Mutating a nanobody against a bacterial response regulator domain

The target, a bacterial response regulatory domain-containing protein: MRILVVDDSEPVREMLRMVLRSLGHEVVAAAGTGEEALAAYAQAHPDLVTLDISLPDISGVEVLRRLRALDPKARVIVITGNNSAVLAEQVRSLGALHLIEKPCGPAELMKALALVEGEPPA

The starting nanobody: QVQLVESGGGLVQPGGSLRLSCAASGFTFTRYIMNWYRQVPGQGLEWVTSIFSRGQTLYADSVKGRFTVSRDNPKSTVSLQMNSLKPEDTGVYYCMAMLYSPYGESHWGQGTQVTVSS

The site spans two helical stretches of the target, one carrying Met15, Met18, Val19 and Ser22, the other Pro106, Ala107 and Met110. Target Pro106 is central, surrounded by binder Ile33, Trp47, Ser50, Phe52, Leu58 and Met98, while binder Tyr37 hydrogen-bonds to target Glu108. All structures and binding effects here are computed, not measured. Mutations are always in the binder, and numbering runs sequentially along each chain rather than by an antibody scheme.

Step 1. Mutating asparagine 35 to lysine and phenylalanine 52 to leucine is predicted to render the binder far less potent. Asn35 in CDR1 only grazes target Pro106, whereas Phe52 in CDR2 covers target Met18, Val19 and Pro106. The variant cannot be placed reliably, so a penalty for putting charge beside this nonpolar patch is only a guess. The starting design remains the baseline.

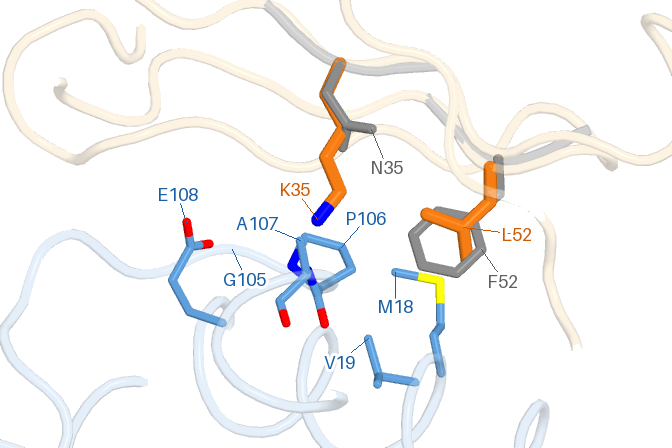
Asparagine 35 to lysine and phenylalanine 52 to leucine, overlaid on the baseline pose near target Met18, Val19 and Pro106, with old side chains gray, new ones orange and target residues blue. Throughout, dashed lines are the polar contacts of just the one model drawn; only those that persist from model to model count as bonds in the text.

Step 2. For methionine 96 to tryptophan with serine 101 to lysine, predicted affinity is sharply down. Both original CDR3 residues are peripheral, Met96 brushing target Ala107 and Ser101 brushing target Leu23 and Met110. No dependable complex emerges, so contacts cannot explain the loss.

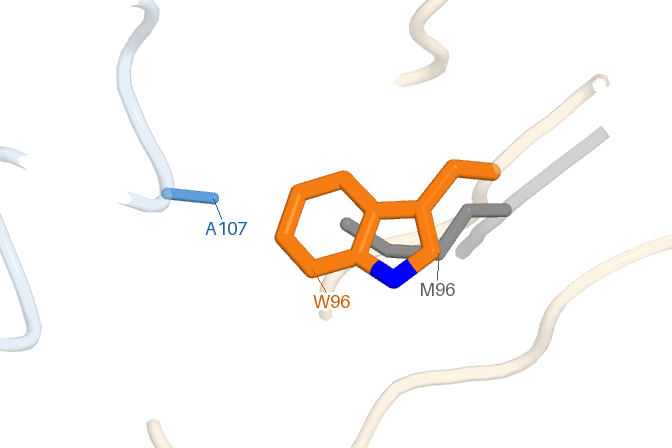
Methionine 96 to tryptophan, beside target Ala107.

Step 3. Modelling tyrosine 100 to threonine with proline 102 to tryptophan suggests poorer binding. In CDR3, Tyr100 rests on target Ser22, which the shorter threonine hardly reaches. Trp102 keeps the proline's contact with target Ala114 but gives up Met110, and binder Ile33 comes off target Pro106. The thinner packing probably accounts for the decline.

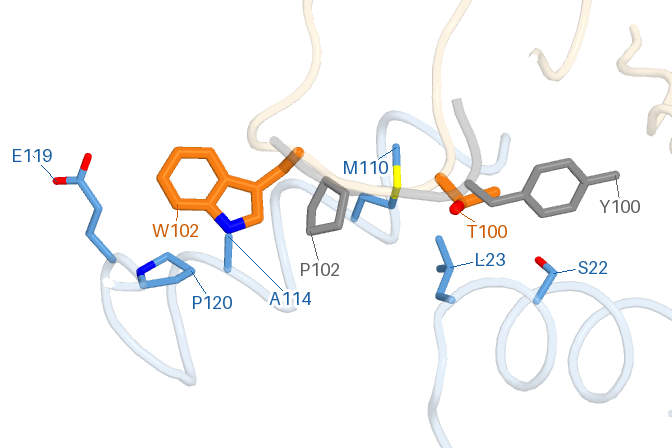
Tyrosine 100 to threonine and proline 102 to tryptophan, with target Ser22, Met110 and Ala114.

Step 4. Changing leucine 58 to tyrosine and tyrosine 100 to leucine is expected to make the binder more potent. In CDR2, Tyr58 leaves target Pro106 but keeps Met15 and Met18 and extends along their helix to Pro11 and Glu14. Leu100 adds target Val19 to the Ser22 contact. Elsewhere, binder Phe52 gains target Met15 and binder Pro102 loses target Ala114. Broader coverage of the first helix is the likely benefit, and both mutations enter the baseline.

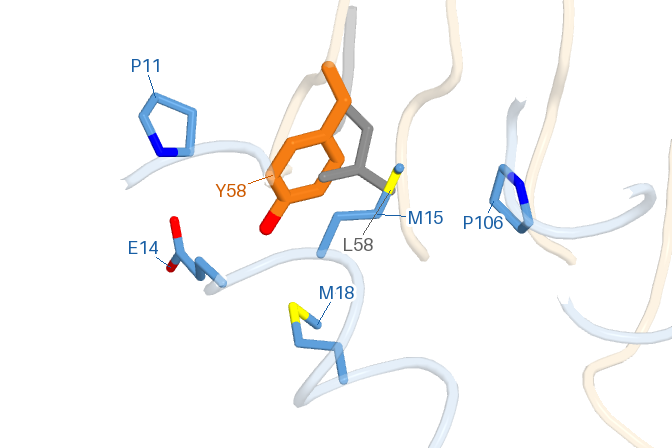
Leucine 58 to tyrosine, with target Pro11, Glu14, Met15 and Met18.

Step 5. With methionine 98 to leucine and serine 106 to glutamate, both in CDR3, computed affinity is up. Leu98 sits against target Pro106, Ala107 and Met110, just as methionine does. Binder Ser106 has no stable partner, but the longer, negatively charged glutamate forms a salt bridge with target Lys111. Binder Trp47 also picks up target Met15. The charge pair is the obvious explanation, though leucine may contribute. Both mutations are carried forward.

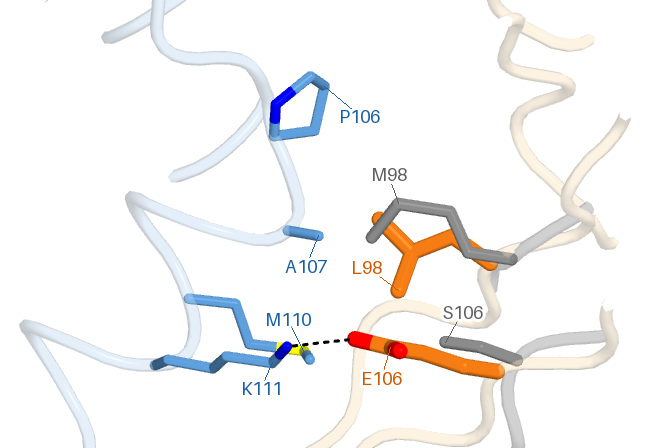
Methionine 98 to leucine and serine 106 to glutamate, with target Pro106, Ala107, Met110 and Lys111.

Step 6. Modelling tyrosine 58 to methionine with leucine 100 to asparagine suggests weaker binding. In the updated baseline, Tyr58 lies on target Glu14 and Met15, and Leu100 nestles among target Val19, Ser22, Leu23 and Met110. Methionine keeps only Met15, a contact that binder Trp47 loses. Asparagine trades the leucine's packing for a hydrogen bond to Ser22, probably a poor exchange in such greasy surroundings.

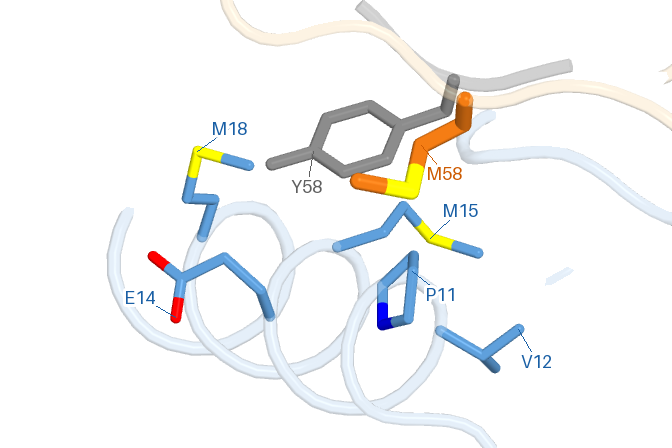
Tyrosine 58 to methionine, with target Glu14, Met15 and Met18.

Step 7. Mutating serine 50 to glycine and leucine 100 to phenylalanine is predicted to leave the binder much less potent. Glycine removes a small CDR2 side chain that rests on target Pro106, and Phe100, despite its size, retains only target Ser22. Binder Phe52 also loses target Pro106, and binder Trp47 loses target Met15, so the interface appears to loosen broadly.

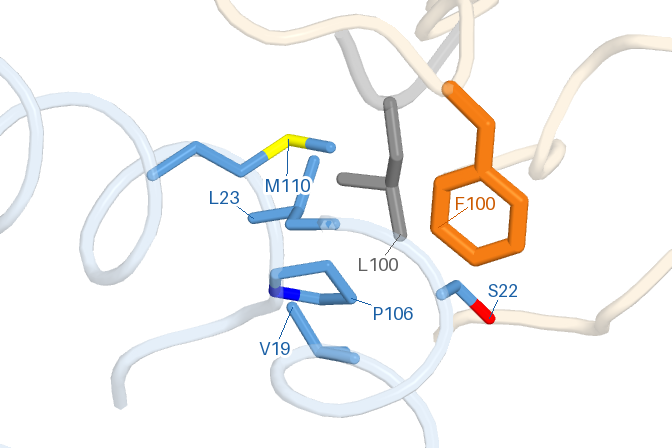
Leucine 100 to phenylalanine, with target Val19, Ser22, Leu23 and Met110.

Step 8. For isoleucine 33 to phenylalanine with serine 101 to asparagine, predicted affinity is down. Phe33 in CDR1 meets target Pro106 as isoleucine does, and Asn101, like serine, only skims target Leu23 and Met110. The unchanged contacts leave this result unexplained.

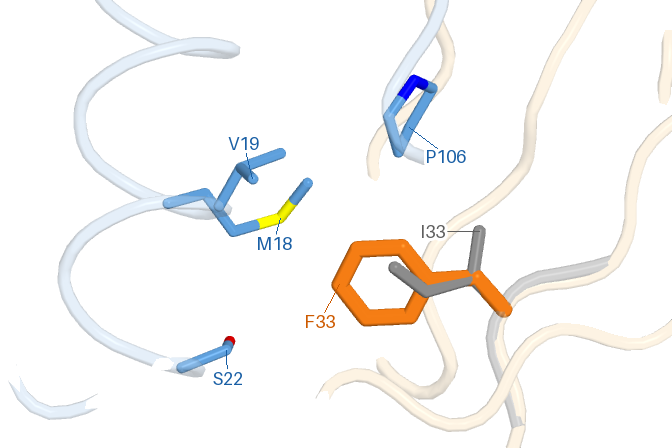
Isoleucine 33 to phenylalanine, with target Met18, Val19 and Pro106.

Step 9. Calculations on leucine 100 to valine with glutamate 106 to tryptophan suggest far poorer binding. The variant has no trustworthy pose to inspect. Valine may be too short for the leucine's patch between target Val19 and Met110, and tryptophan cannot form the salt bridge to target Lys111.

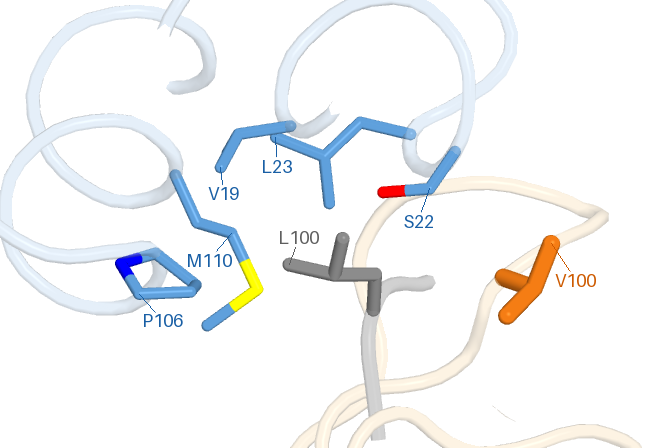
Leucine 100 to valine, with target Val19, Ser22, Leu23 and Met110.

Step 10. Changing serine 50 to isoleucine and tyrosine 58 to arginine is expected to render the binder far less potent. The nanobody adopts a different pose. Position 50 moves from target Pro106 to Met110 and Ala114, while position 58 abandons target Glu14 and Met15 for a salt bridge with Glu117. These new contacts apparently cannot replace the original fit.

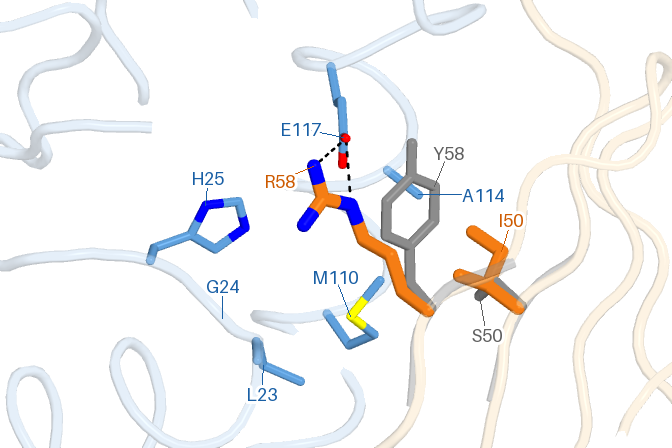
Serine 50 to isoleucine and tyrosine 58 to arginine near target Met110, Ala114 and Glu117, with the baseline overlaid on the variant's pose.

Step 11. With leucine 99 to tyrosine and serine 101 to glutamine, computed affinity is essentially flat. Position 99 loses a faint touch on target Met110, and position 101 stays at the fringe of target Leu23 and Met110. Neither CDR3 side chain seems to bear much load, and the baseline stands.

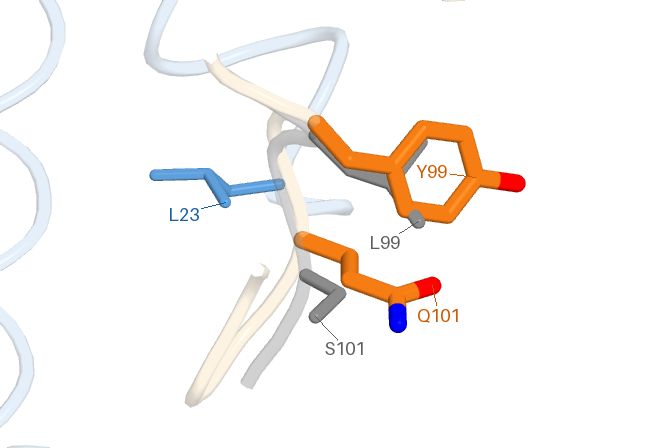
Leucine 99 to tyrosine and serine 101 to glutamine, with target Leu23.

Step 12. Modelling phenylalanine 52 to alanine with leucine 99 to isoleucine suggests roughly unchanged binding. Alanine forfeits the ring's contacts with target Met18, Val19 and Pro106, while position 99 still just brushes target Met110. Neighbours may compensate, since binder Ile33 now reaches Met18 and binder Leu100 reaches Pro106. Neither mutation is kept.

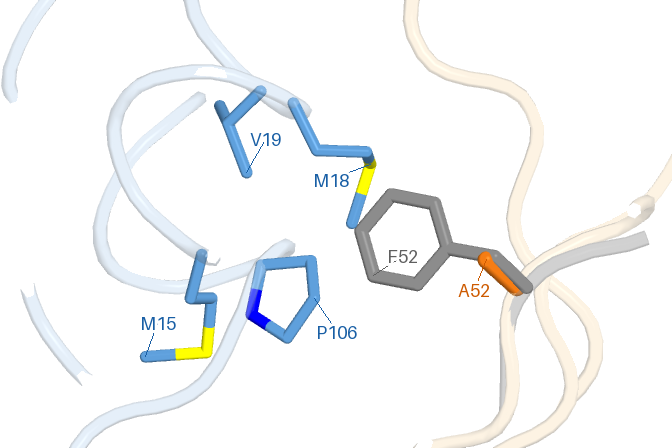
Phenylalanine 52 to alanine, with target Met18, Val19 and Pro106.

Step 13. Mutating tyrosine 58 to phenylalanine and glycine 104 to phenylalanine is predicted to make the binder neither more nor less potent. Phe58 keeps target Glu14 and Met15 and adds Pro11 and Met18, so the hydroxyl looks dispensable. In CDR3, Phe104 lies on target Met110 and Lys111, where glycine scarcely touches Met110. Binder Leu98 loses Met110, however, perhaps offsetting any gain. The baseline is retained.

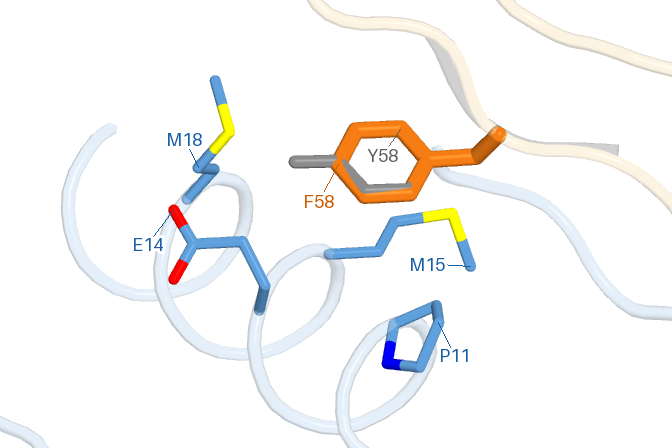
Tyrosine 58 to phenylalanine, with target Pro11, Glu14, Met15 and Met18.

Step 14. For leucine 98 to tyrosine with leucine 100 to phenylalanine, predicted affinity is steeply down. Tyr98 holds target Ala107 and Met110 but loses Pro106, and Phe100 loses target Val19. Although binder Trp47 gains Pro106, the two flat rings seem to fit between the helices less well than the leucines.

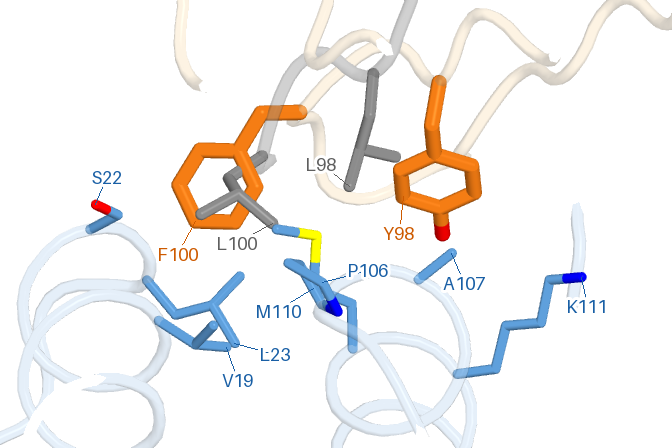
Leucine 98 to tyrosine and leucine 100 to phenylalanine, with target Val19, Pro106 and Met110.

Step 15. Calculations on leucine 100 to phenylalanine with glycine 104 to phenylalanine suggest poorer binding. Binder Phe104 again covers target Met110 and Lys111, while Phe100 gives up target Val19 and Leu23. Because Phe104 is tolerated alongside a different mutation in step 13, Phe100 is the likelier cause.

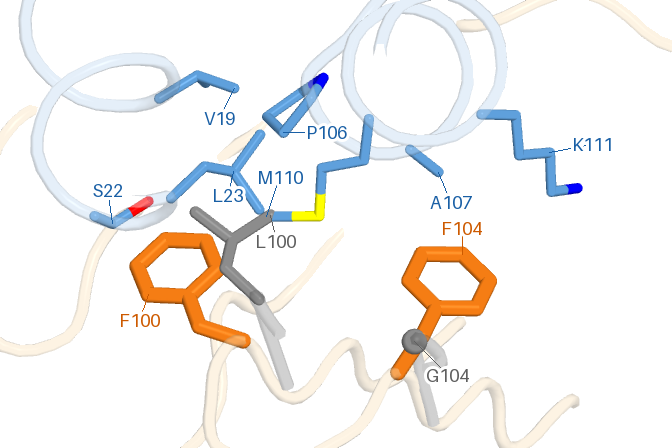
Leucine 100 and glycine 104 each to phenylalanine, with target Val19, Leu23, Met110 and Lys111.

Step 16. Changing tyrosine 58 to aspartate and leucine 99 to phenylalanine is expected to leave the binder less potent. Asp58 keeps target Met15 but loses Glu14, whose like charge may repel it, and binder Trp47 slips off Met15. Position 99 remains marginal against target Met110, so the missing ring at 58 probably matters more.

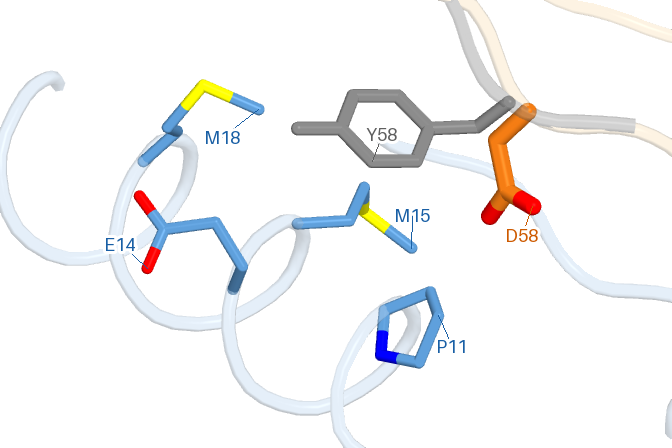
Tyrosine 58 to aspartate, with target Glu14 and Met15.

Step 17. With glycine 104 to valine and glutamate 106 to tryptophan, computed affinity is far down. In the baseline, Gly104 merely grazes target Met110 and Glu106 pairs with target Lys111. As in step 9, no credible pose is found. The shared tryptophan falls under suspicion, although it is never tested alone.

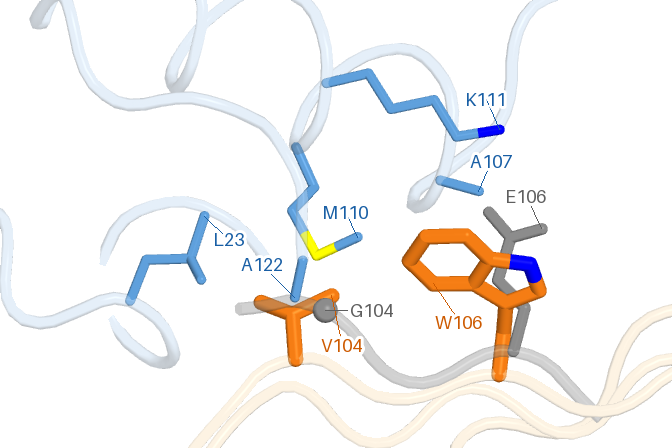
Glycine 104 to valine and glutamate 106 to tryptophan, overlaid on the baseline pose near target Met110 and Lys111.

Step 18. Modelling glutamine 56 to arginine with tyrosine 58 to leucine suggests weaker binding. Arg56 in CDR2 preserves the glutamine's contact with target Met18. Leu58 keeps target Met15 but swaps Glu14 for Pro106, and binder Trp47 loses Met15, as it does with methionine or aspartate at 58. A ring there may therefore support neighbouring packing too.

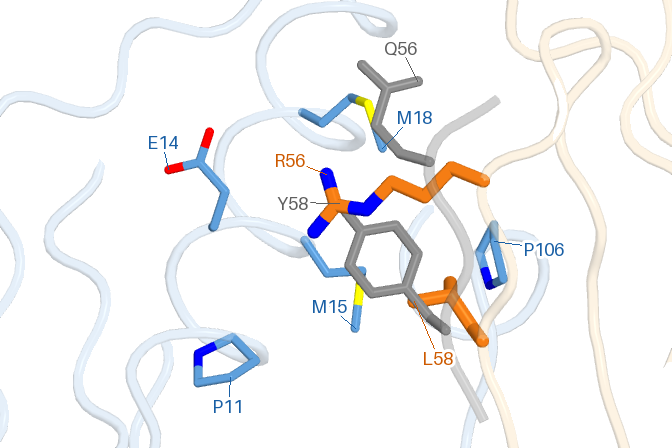
Glutamine 56 to arginine and tyrosine 58 to leucine, with target Glu14, Met15, Met18 and Pro106.

The best design is the baseline from step 5, carrying Tyr58, Leu98, Leu100 and Glu106. It is predicted to bind far better than the start, with moderate confidence in the modelled interface.

Its sequence: QVQLVESGGGLVQPGGSLRLSCAASGFTFTRYIMNWYRQVPGQGLEWVTSIFSRGQTYYADSVKGRFTVSRDNPKSTVSLQMNSLKPEDTGVYYCMALLLSPYGEEHWGQGTQVTVSS

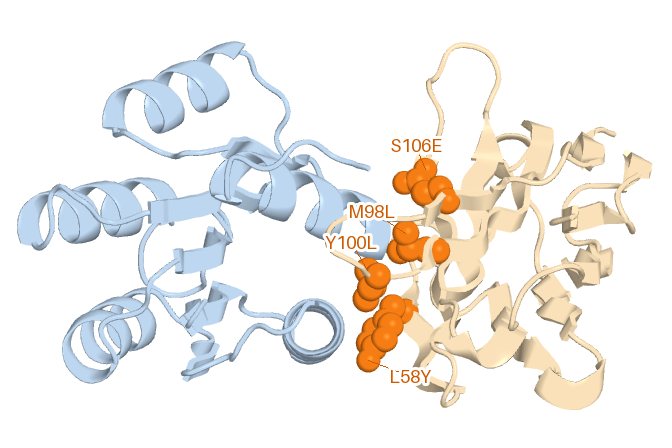
The final complex, with the target pale blue, the binder pale orange and side chains that differ from the start as orange spheres.

Against this target, the predictions favor close nonpolar packing with polar anchors alongside. Binder Ile33, Ser50, Phe52 and Leu98 enclose target Pro106, although the Phe52 ring appears expendable. From the framework, Trp47 covers target Met15 and the Pro103 to Gly105 loop, and Tyr37 hydrogen-bonds to target Glu108; neither is tested by mutation. The preferred side chains are an aromatic ring at 58 against target Glu14 and Met15, leucines at 98 and 100 against the patch around target Val19 and Met110, and glutamate at 106 facing target Lys111.

Since the mutations come in pairs, each preference is an inference. On that footing, the predictions favor avoiding rings at 98 and 100, shorter or polar residues at 100, non-aromatic residues at 58, glycine or isoleucine at 50, and tryptophan in place of the glutamate at 106.